# Antibody Fv variants against a bacterial 4-fold beta flower domain-containing protein

The target was a 4-fold beta flower domain-containing protein from Bacteria.

Target sequence: MVKIDGNNVYRGAEKIGFISGNYIYDQDGDKAGYFEDNYIYDREGNRQAYIQEDYLESYSGSSSKVSLDKINESVEGGVLSEIGRCAVYLLLGD

Starting Fv, with VH and VL each numbered sequentially: VH: EVQLVESGGGLVQPGGSLRLSCAASGFTLIGYDMHWVRQSPGKGLEWVARIFPFDGNTRYADSVKGRFTISADTSKNTAYLQMNSLRAEDTAIYYCSRANQGSPYNLAYWGQGTLVTVSS VL: DIQMTQSPILLSASVGDRVTITCRASQDIIAVLAWYQQRTNGSPRLLIYSYSKLASGVPSRFSGSRSGTDFTLTISSLQPEDEADYYCQQGVSTPATFGAGTKVEIK

Predicted starting complex, target first:
């Protein structure tokens, strides 16, 4: 369970990262990645995942996908776009 | 071998239209972001448009929005740029480019370019 | 839009010289910076992506580095075939934007 409060991202009482614009930052204050359109990117600009229909799908090499309903259950709070919630889930969550 | 060959450039009056083609070989379009980038005389490079044929997602430079349309026909392995309402400032060499897989703005392959001249 | 400011505009150097070209982004672009080479009458060629990774077939005399929003392309020992225009490009935000270019001439 990950909770978004303002721009900060928590697991329990621990701040595990934050969001600024389209960027997702980790607990060390380093950029973990970003999102644009329906795509999530790593810090080098490589696509990691995308939203298709009701799922977040891994971009290449993997057949794994996660329902948006499950992501919405795993990421609580905040006012964030659907792709932004997915980016928090993917880049900061487990 | 990856190759990109542009065609369809030429001389056109202001307000006219042209369609540029980018015939691709050595790869299938669906997996790669395709771009048009233009270079005007005495100026550097200007990004114009991108399409990701996998899902049809497109993006345009503000200077061409509403006038230009990028498209791809995966059955012909060809990307297109439909240019309408052309202006003198659209005069340039137009390059087609393919990005590296998964990295939409690492423009690894370029065609030879096709010249578009917009003049009265 | 993110502006990319290149310097110098023109660089004249001898074969064997170490050459540096700089590019500054108007805002943070993390690692999403590419360098291109364009010889006279040629098409652009990707040299470096992710600010420091060499594209396939690019000689090891080319290298890239980053300090914050300042990026540097280095040619460790200039060769005659390196006479060209060089452009940086950010790809983190649409519209993708290029620097104005640096012309490298051999004396």
């Amino acid at each position: 369970m990950v909770k978004i409060d303002g721009n900060n991202v928590y697991r329990g009482a621990e701040k595990i990262g934050f969001i600024s614009g389209n960027y997702i930052y980790d607990q060390d204050g380093d950029k973990a990645g970003y999102f644009e359109d329906n795509y999530i990117y790593d810090r080098e600009g490589n696509r990691q995942a995308y939203i298709q229909e009701d799922y977040l799908e891994s971009y290449s090499g993997s057949s794994s996908k996660v329902s948006l309903d499950k992501i919405n259950e795993s990421v609580e709070g905040g006012v964030l776009s659907e792709i932004g919630r997915c980016a928090v889930y993917l880049l900061l969550g487990d | 071998e990856v190759q990109l060959v542009e065609s369809g450039g030429g001389l056109v009056q202001p307000g006219g239209s042209l369609r540029l083609s980018c015939a691709a070989s050595g790869f299938t379009l669906i997996g790669y972001d395709m771009h048009w980038v233009r270079q005007s005389p005495g100026k550097g490079l200007e990004w114009v448009a991108r399409i990701f044929p996998f899902d049809g997602n497109t993006r345009y430079a503000d200077s061409v929005k509403g006038r230009f349309t990028i498209s791809a026909d995966t059955s012909k392995n060809t990307a297109y740029l439909q240019m309408n309402s052309l202006r003198a400032e659209d005069t340039a060499i137009y390059y087609c480019s393919r990005a590296n897989q998964g990295s939409p703005y690492n423009l690894a392959y370029w065609g030879q370019g096709t010249l578009v001249t917009v003049s009265s | 839009d993110i502006q990319m400011t290149q310097s110098p505009i023109l660089l004249s150097a001898s074969v064997g010289d170490r050459v540096t070209i700089t590019c500054r982004a108007s805002q943070d672009i993390i690692a999403v910076l590419a360098w291109y080479q364009q010889r006279t009458n040629g098409s652009p060629r990707l040299l470096i992506y992710s600010y420091s990774k060499l594209a396939s077939g690019v000689p090891s005399r080319f290298s890239g580095s980053r300090s914050g929003t300042d990026f540097t392309l280095t040619i460790s020992s200039l060769q005659p075939e390196d006479e060209a225009d060089y452009y940086c490009q950010q790809g983190v935000s649409t519209p993708a934007t290029f620097g104005a270019g640096t012309k490298v001439e051999i004396k």

All structures and mutation effects were predicted by computation, and none was measured in an experiment.

## 1. VL Asp28Ile

Taken on its own, VL Asp28Ile appeared to strongly disfavor predicted binding. In the starting design, this CDR-L1 aspartate lay against target Lys31, formed a salt bridge with it and shared a backbone hydrogen bond with target Tyr23. The variant could not be placed reliably on the target. Isoleucine cannot pair with a lysine's charge, which may explain the loss. The starting design remained the template.

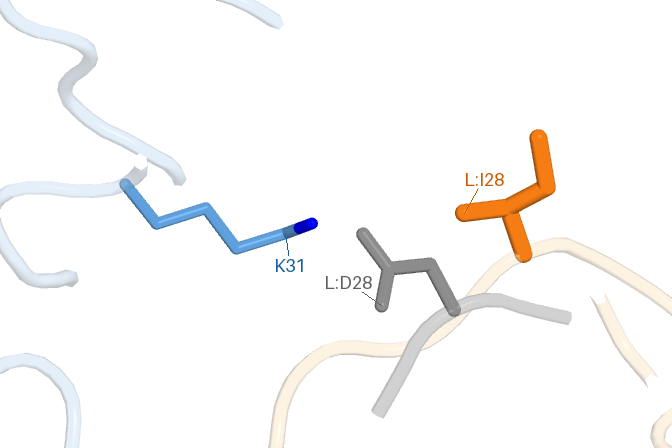
VL Asp28Ile near target Lys31, with the old side chain in gray, the new one in orange and target residues in blue. Dashes in these pictures mark polar contacts in a single prediction; only those that persist from model to model count as bonds in the text.

## 2. VL Ile30Met and VL Ala31Asp

Following VL Ile30Met and VL Ala31Asp, predicted binding was enhanced. In CDR-L1, methionine kept isoleucine's contacts with target Tyr23, Lys31, Tyr34 and Arg43. Alanine had touched only target Glu44, whereas aspartate added a salt bridge and a backbone-to-backbone hydrogen bond to target Arg43.

The firmer hold on this loop plausibly outweighed both the new acid's proximity to target Glu44 and the loss of the salt bridge from VL Asp28 to target Lys31. Neither mutation could be credited separately, and both entered the template.

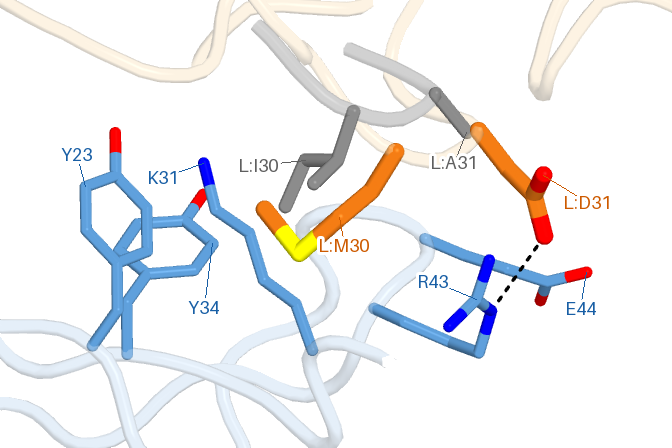
VL Ile30Met and VL Ala31Asp with target Tyr23, Lys31, Tyr34, Arg43 and Glu44.

## 3. VH Pro104Asn and VL Ser93Asn

Pairing VH Pro104Asn with VL Ser93Asn led to a loss of predicted affinity. The CDR-H3 proline had rested against target Tyr41 and Arg47. Asparagine stayed on that tyrosine and hydrogen-bonded to it but lost the arginine, while neighboring VH Ser103 lost its bond to target Asn46. In CDR-L3, VL Asn93 bonded to target Asn22, where serine had made no consistent contact. The new hydrogen bonds apparently did not compensate, perhaps because CDR-H3 loosened without proline. Neither mutation was kept.

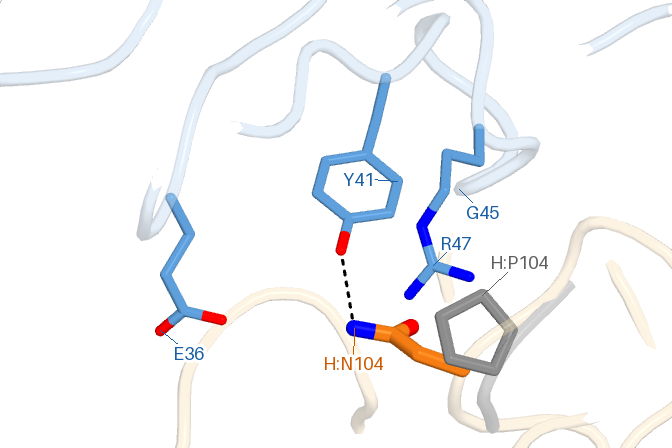
VH Pro104Asn with target Glu36, Tyr41, Gly45 and Arg47.

## 4. VL Asp31Glu

The modelled interface after VL Asp31Glu was plausibly as stable as before. Glutamate preserved the backbone hydrogen bond to target Arg43 and still lay against the like-charged target Glu44. Its longer side chain rested on the arginine in place of forming a salt bridge. That bridge therefore seemed dispensable when packing replaced it. The template kept aspartate.

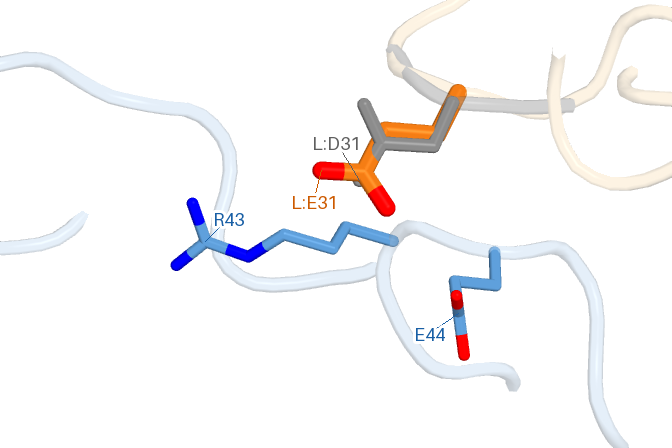
VL Asp31Glu beside target Arg43 and Glu44.

## 5. VL Val92Trp

By itself, VL Val92Trp appeared highly unfavorable for predicted binding. The CDR-L3 valine had nestled against Tyr23 and Tyr34 on the target's strands, and with tryptophan no dependable model of the complex emerged. Although aromatic rings can stack on tyrosines, the indole was probably too large for a space that VL Met30 also bordered. Valine was retained.

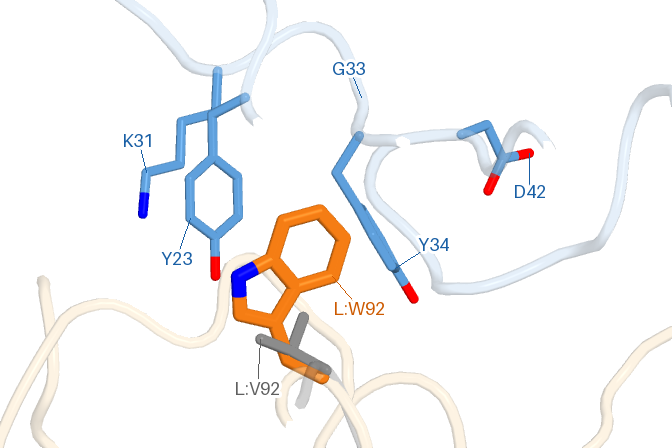
VL Val92Trp laid onto the earlier design's pose, with target Tyr23, Lys31, Gly33, Tyr34 and Asp42.

## 6. VH Arg59Ser and VL Gly91Glu

Following VH Arg59Ser and VL Gly91Glu, predicted binding was sharply reduced. The CDR-H2 arginine had formed salt bridges with target Glu36 and Asp37. Serine made no lasting contact, and VH Arg50 also lost its bridge to target Asp37. In CDR-L3, glutamate only grazed target Tyr34, as glycine had. Leaving the acidic patch unpaired was a likely cause, though the added acid may have contributed. The template was unchanged.

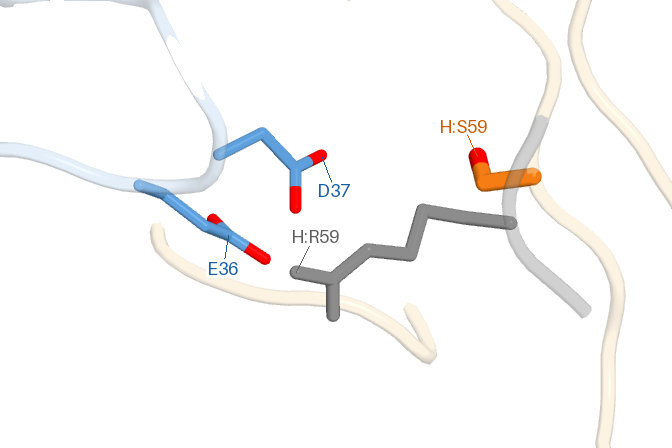
VH Arg59Ser with target Glu36 and Asp37.

## 7. VL Val32Ala and VL Ser50Arg

The variant with VL Val32Ala and VL Ser50Arg showed a large loss of predicted affinity. The CDR-L1 valine had covered target Glu44 and Gly45, and the CDR-L2 serine had also touched that glutamate. The variant had no convincing bound arrangement. Arginine might seem a natural partner for target Glu44, but VL Lys53 already filled that role. Crowding by arginine or lost packing from valine could each have been responsible, and both mutations were dropped.

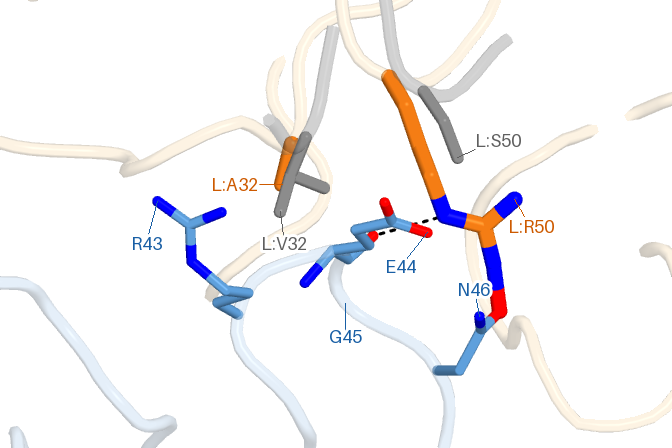
VL Ser50Arg and VL Val32Ala with target Arg43, Glu44, Gly45 and Asn46.

## 8. VH Ser103Asp and VL Asp31Tyr

After VH Ser103Asp and VL Asp31Tyr, the modelled interface was plausibly far less stable. The CDR-H3 serine had hydrogen-bonded to target Asn46, whereas aspartate merely brushed target Glu44, Gly45 and Asn46. VL Tyr31 kept the backbone bond to target Arg43 and lay against it and Glu44, without a salt bridge.

Because VL Glu31 had given up that bridge at no evident cost, suspicion fell on the lost serine bond and the new acid near target Glu44. Tyrosine's bulk or lack of charge could not be excluded. Neither mutation was adopted.

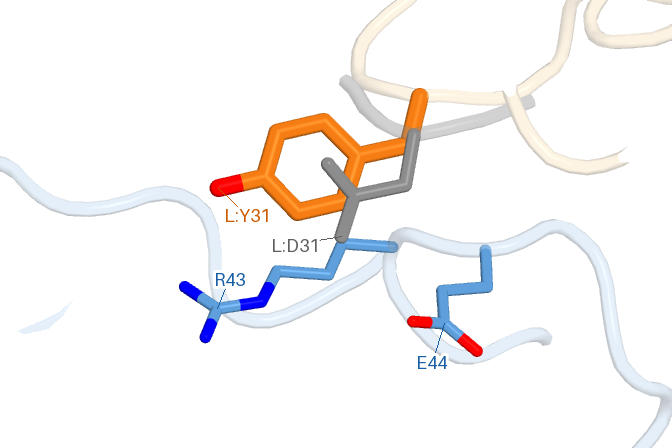
VL Asp31Tyr beside target Arg43 and Glu44.

## 9. VH Phe54Tyr and VL Met30Ile

Taken together, VH Phe54Tyr and VL Met30Ile appeared to disfavor predicted binding. The CDR-H2 phenylalanine had leaned on target Tyr50, while tyrosine only skimmed target Tyr50 and Gln52. The restored isoleucine touched the same target residues as methionine. Weaker ring packing or a poorer fit of the branched side chain could account for the decline, but the two were not separated. The template stayed as it was.

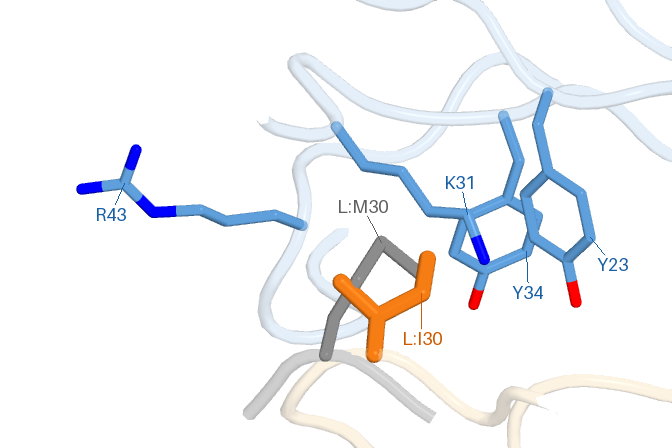
VL Met30Ile with target Tyr23, Lys31, Tyr34 and Arg43.

## 10. VH Phe54Trp and VH Gln101Ser

Following VH Phe54Trp and VH Gln101Ser, predicted binding was enhanced. Tryptophan lacked phenylalanine's steady contact with target Tyr50, and neither glutamine nor serine at the CDR-H3 position consistently touched the target. Elsewhere, VL Asp28 shifted from target Lys31 to hydrogen bonds with target Tyr23 and Tyr25, but the same shift had occurred in less favorable variants. The contacts thus did not explain the gain. Both mutations were carried into the template.

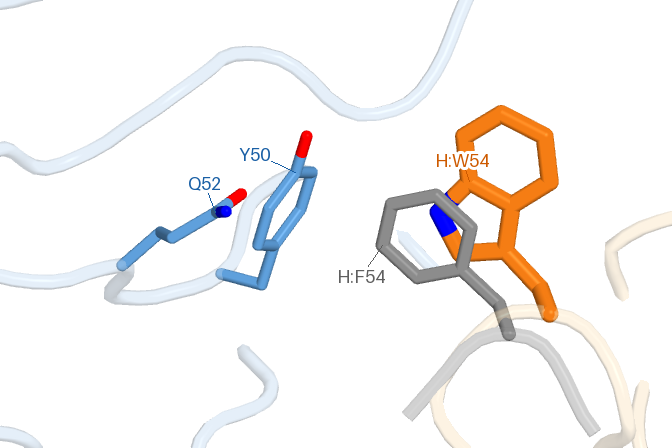
VH Phe54Trp with target Tyr50 and Gln52.

## 11. VL Met30Val

VL Met30Val brought a large drop in predicted affinity. In this template, methionine spanned target Tyr23, Tyr25, Lys31, Gly33, Tyr34 and Arg43. Valine still touched target Tyr23, Lys31 and Arg43 but fell short of the rest. As a lone mutation, it gave direct evidence that this position mattered, probably because a long, flexible, nonpolar side chain can reach across the tyrosine-lined surface. Methionine was retained.

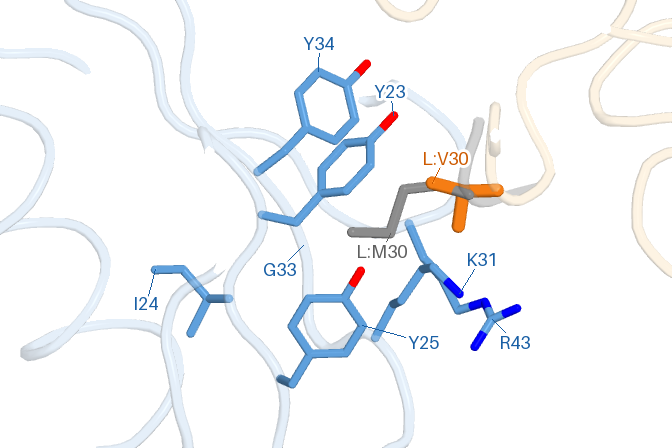
VL Met30Val with target Tyr23, Ile24, Tyr25, Lys31, Gly33, Tyr34 and Arg43.

## 12. VL Ser50Gly and VL Ser93Gly

With VL Ser50Gly and VL Ser93Gly, the modelled interface was plausibly less stable. VL Ser50 had rested on target Glu44, and VL Ser93 had lightly touched target Glu36. Neither glycine maintained a contact. Besides removing these small surfaces, glycine may have made CDR-L2 and CDR-L3 more flexible. Both serines stayed in the template.

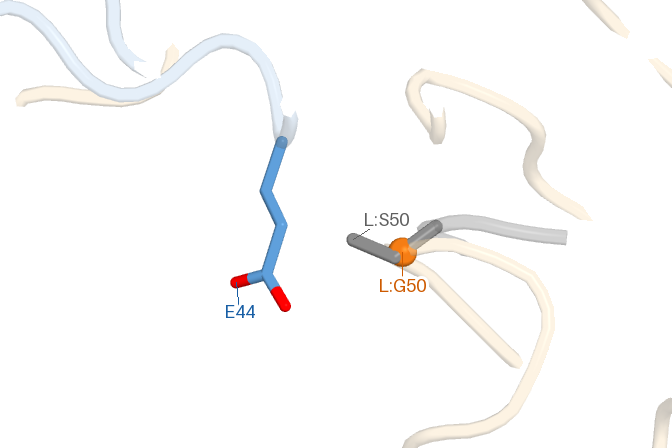
VL Ser50Gly near target Glu44.

## 13. VH Pro104Leu

Taken alone, VH Pro104Leu appeared to strongly disfavor predicted binding. Proline had sat against target Tyr41 and Arg47, and the leucine variant yielded no reliable complex. Together with the earlier asparagine variant, this suggested that the site depended on proline's compact ring and backbone restraint, which neither a polar nor a larger hydrophobic residue supplied. Proline was kept.

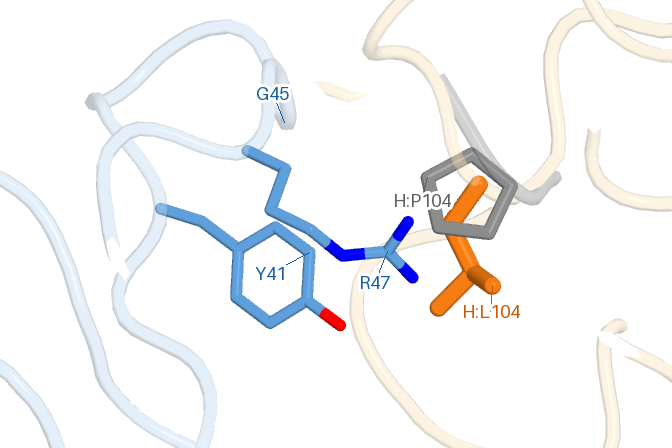
VH Pro104Leu with target Tyr41, Gly45 and Arg47.

## 14. VH Arg59Lys and VL Gly91Ile

Following VH Arg59Lys and VL Gly91Ile, predicted binding was greatly reduced. In the template, the arginine formed a salt bridge with target Asp37 and the glycine lay at the edge of target Tyr34. The variant could not be positioned with confidence. Lysine preserves the charge but lacks arginine's reach and broad hydrogen-bonding group, while isoleucine adds bulk where there may be no room. Either could have been at fault, and neither was kept.

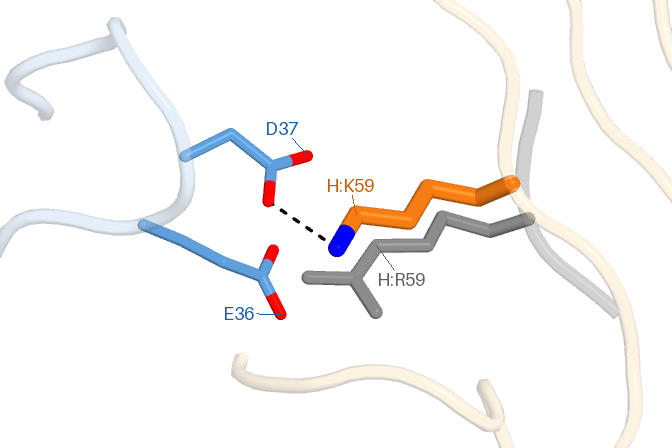
VH Arg59Lys with target Glu36 and Asp37.

## 15. VH Arg59Glu and VL Asp28Asn

Combining VH Arg59Glu with VL Asp28Asn caused a steep loss of predicted affinity. The arginine had paired with target Asp37, and the aspartate had hydrogen-bonded to target Tyr23 and Tyr25. No trustworthy bound structure was obtained. Glutamate presumably faced repulsion from target Glu36 and Asp37, while asparagine removed a negative charge near target Lys31. Their shares were unresolved, and the template was unchanged.

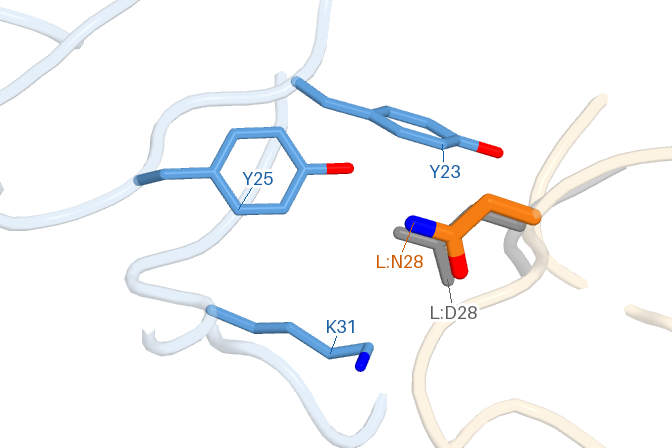
VL Asp28Asn laid onto the earlier design's pose, with target Tyr23, Tyr25 and Lys31.

## 16. VH Asn57Leu

The modelled interface after VH Asn57Leu was plausibly more stable. The CDR-H2 asparagine had touched target Tyr39, whereas leucine rested against target Asp37, and nearby VH Trp54 settled onto target Tyr50. Leucine is not an obvious partner for an acid, so the benefit may have come from better seating of the whole loop. The mutation was kept.

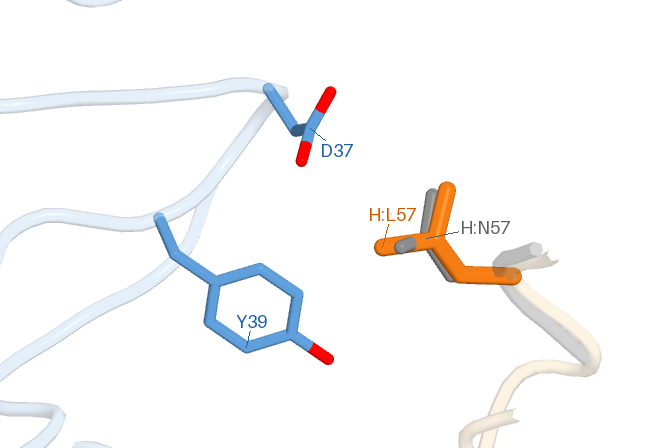
VH Asn57Leu with target Asp37 and Tyr39.

## The resulting design and the target's preferences

The best design carried VH Phe54Trp, Asn57Leu and Gln101Ser with VL Ile30Met and Ala31Asp. It was predicted to bind far better than the starting Fv, although confidence in its modelled interface was only moderate.

Final sequence: VH: EVQLVESGGGLVQPGGSLRLSCAASGFTLIGYDMHWVRQSPGKGLEWVARIFPWDGLTRYADSVKGRFTISADTSKNTAYLQMNSLRAEDTAIYYCSRANSGSPYNLAYWGQGTLVTVSS VL: DIQMTQSPILLSASVGDRVTITCRASQDIMDVLAWYQQRTNGSPRLLIYSYSKLASGVPSRFSGSRSGTDFTLTISSLQPEDEADYYCQQGVSTPATFGAGTKVEIK

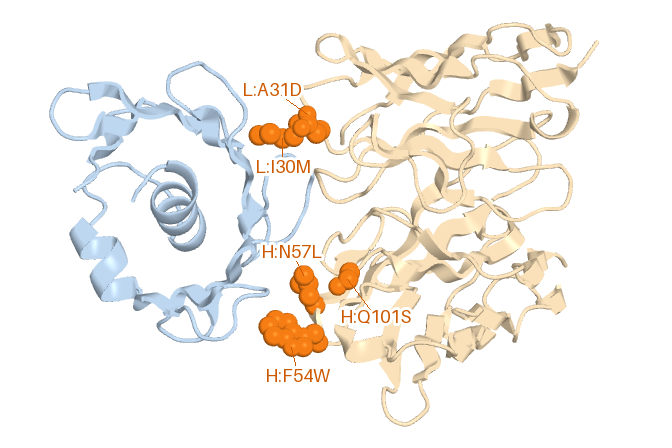
The final complex, with the target in pale blue, the Fv in pale orange and side chains that differ from the start as orange spheres.

The predictions favored well-fitted nonpolar side chains on the target's tyrosines: long, flexible VL Met30 and small VL Val92 against target Tyr23 and Tyr34, and rigid VH Pro104 against target Tyr41 and Arg47. In CDR-H2, they favored VH Leu57, with aromatic VH Phe52 on target Tyr39 and VH Trp54 on target Tyr50.

Around this packing, the favored designs matched the target's charges. VL Asp28 faced target Lys31, either acid at VL position 31 served beside target Arg43, and VH Arg50 and Arg59 met target Asp37. VH Asp33 paired with target Arg47 and VL Lys53 with target Glu44, though neither was varied. VL Val32, VL Ser50 and VH Ser103 provided a close fit along the target loop from Glu44 to Asn46.

The clearest changes to avoid, each predicted to be costly on its own, were isoleucine at VL position 28, valine at VL position 30, tryptophan at VL position 92 and leucine at VH position 104. On evidence from paired mutations only, the predictions also favored keeping VH Arg59 and VL Gly91, and avoiding an acid at VH position 103 or glycine at VL positions 50 and 93.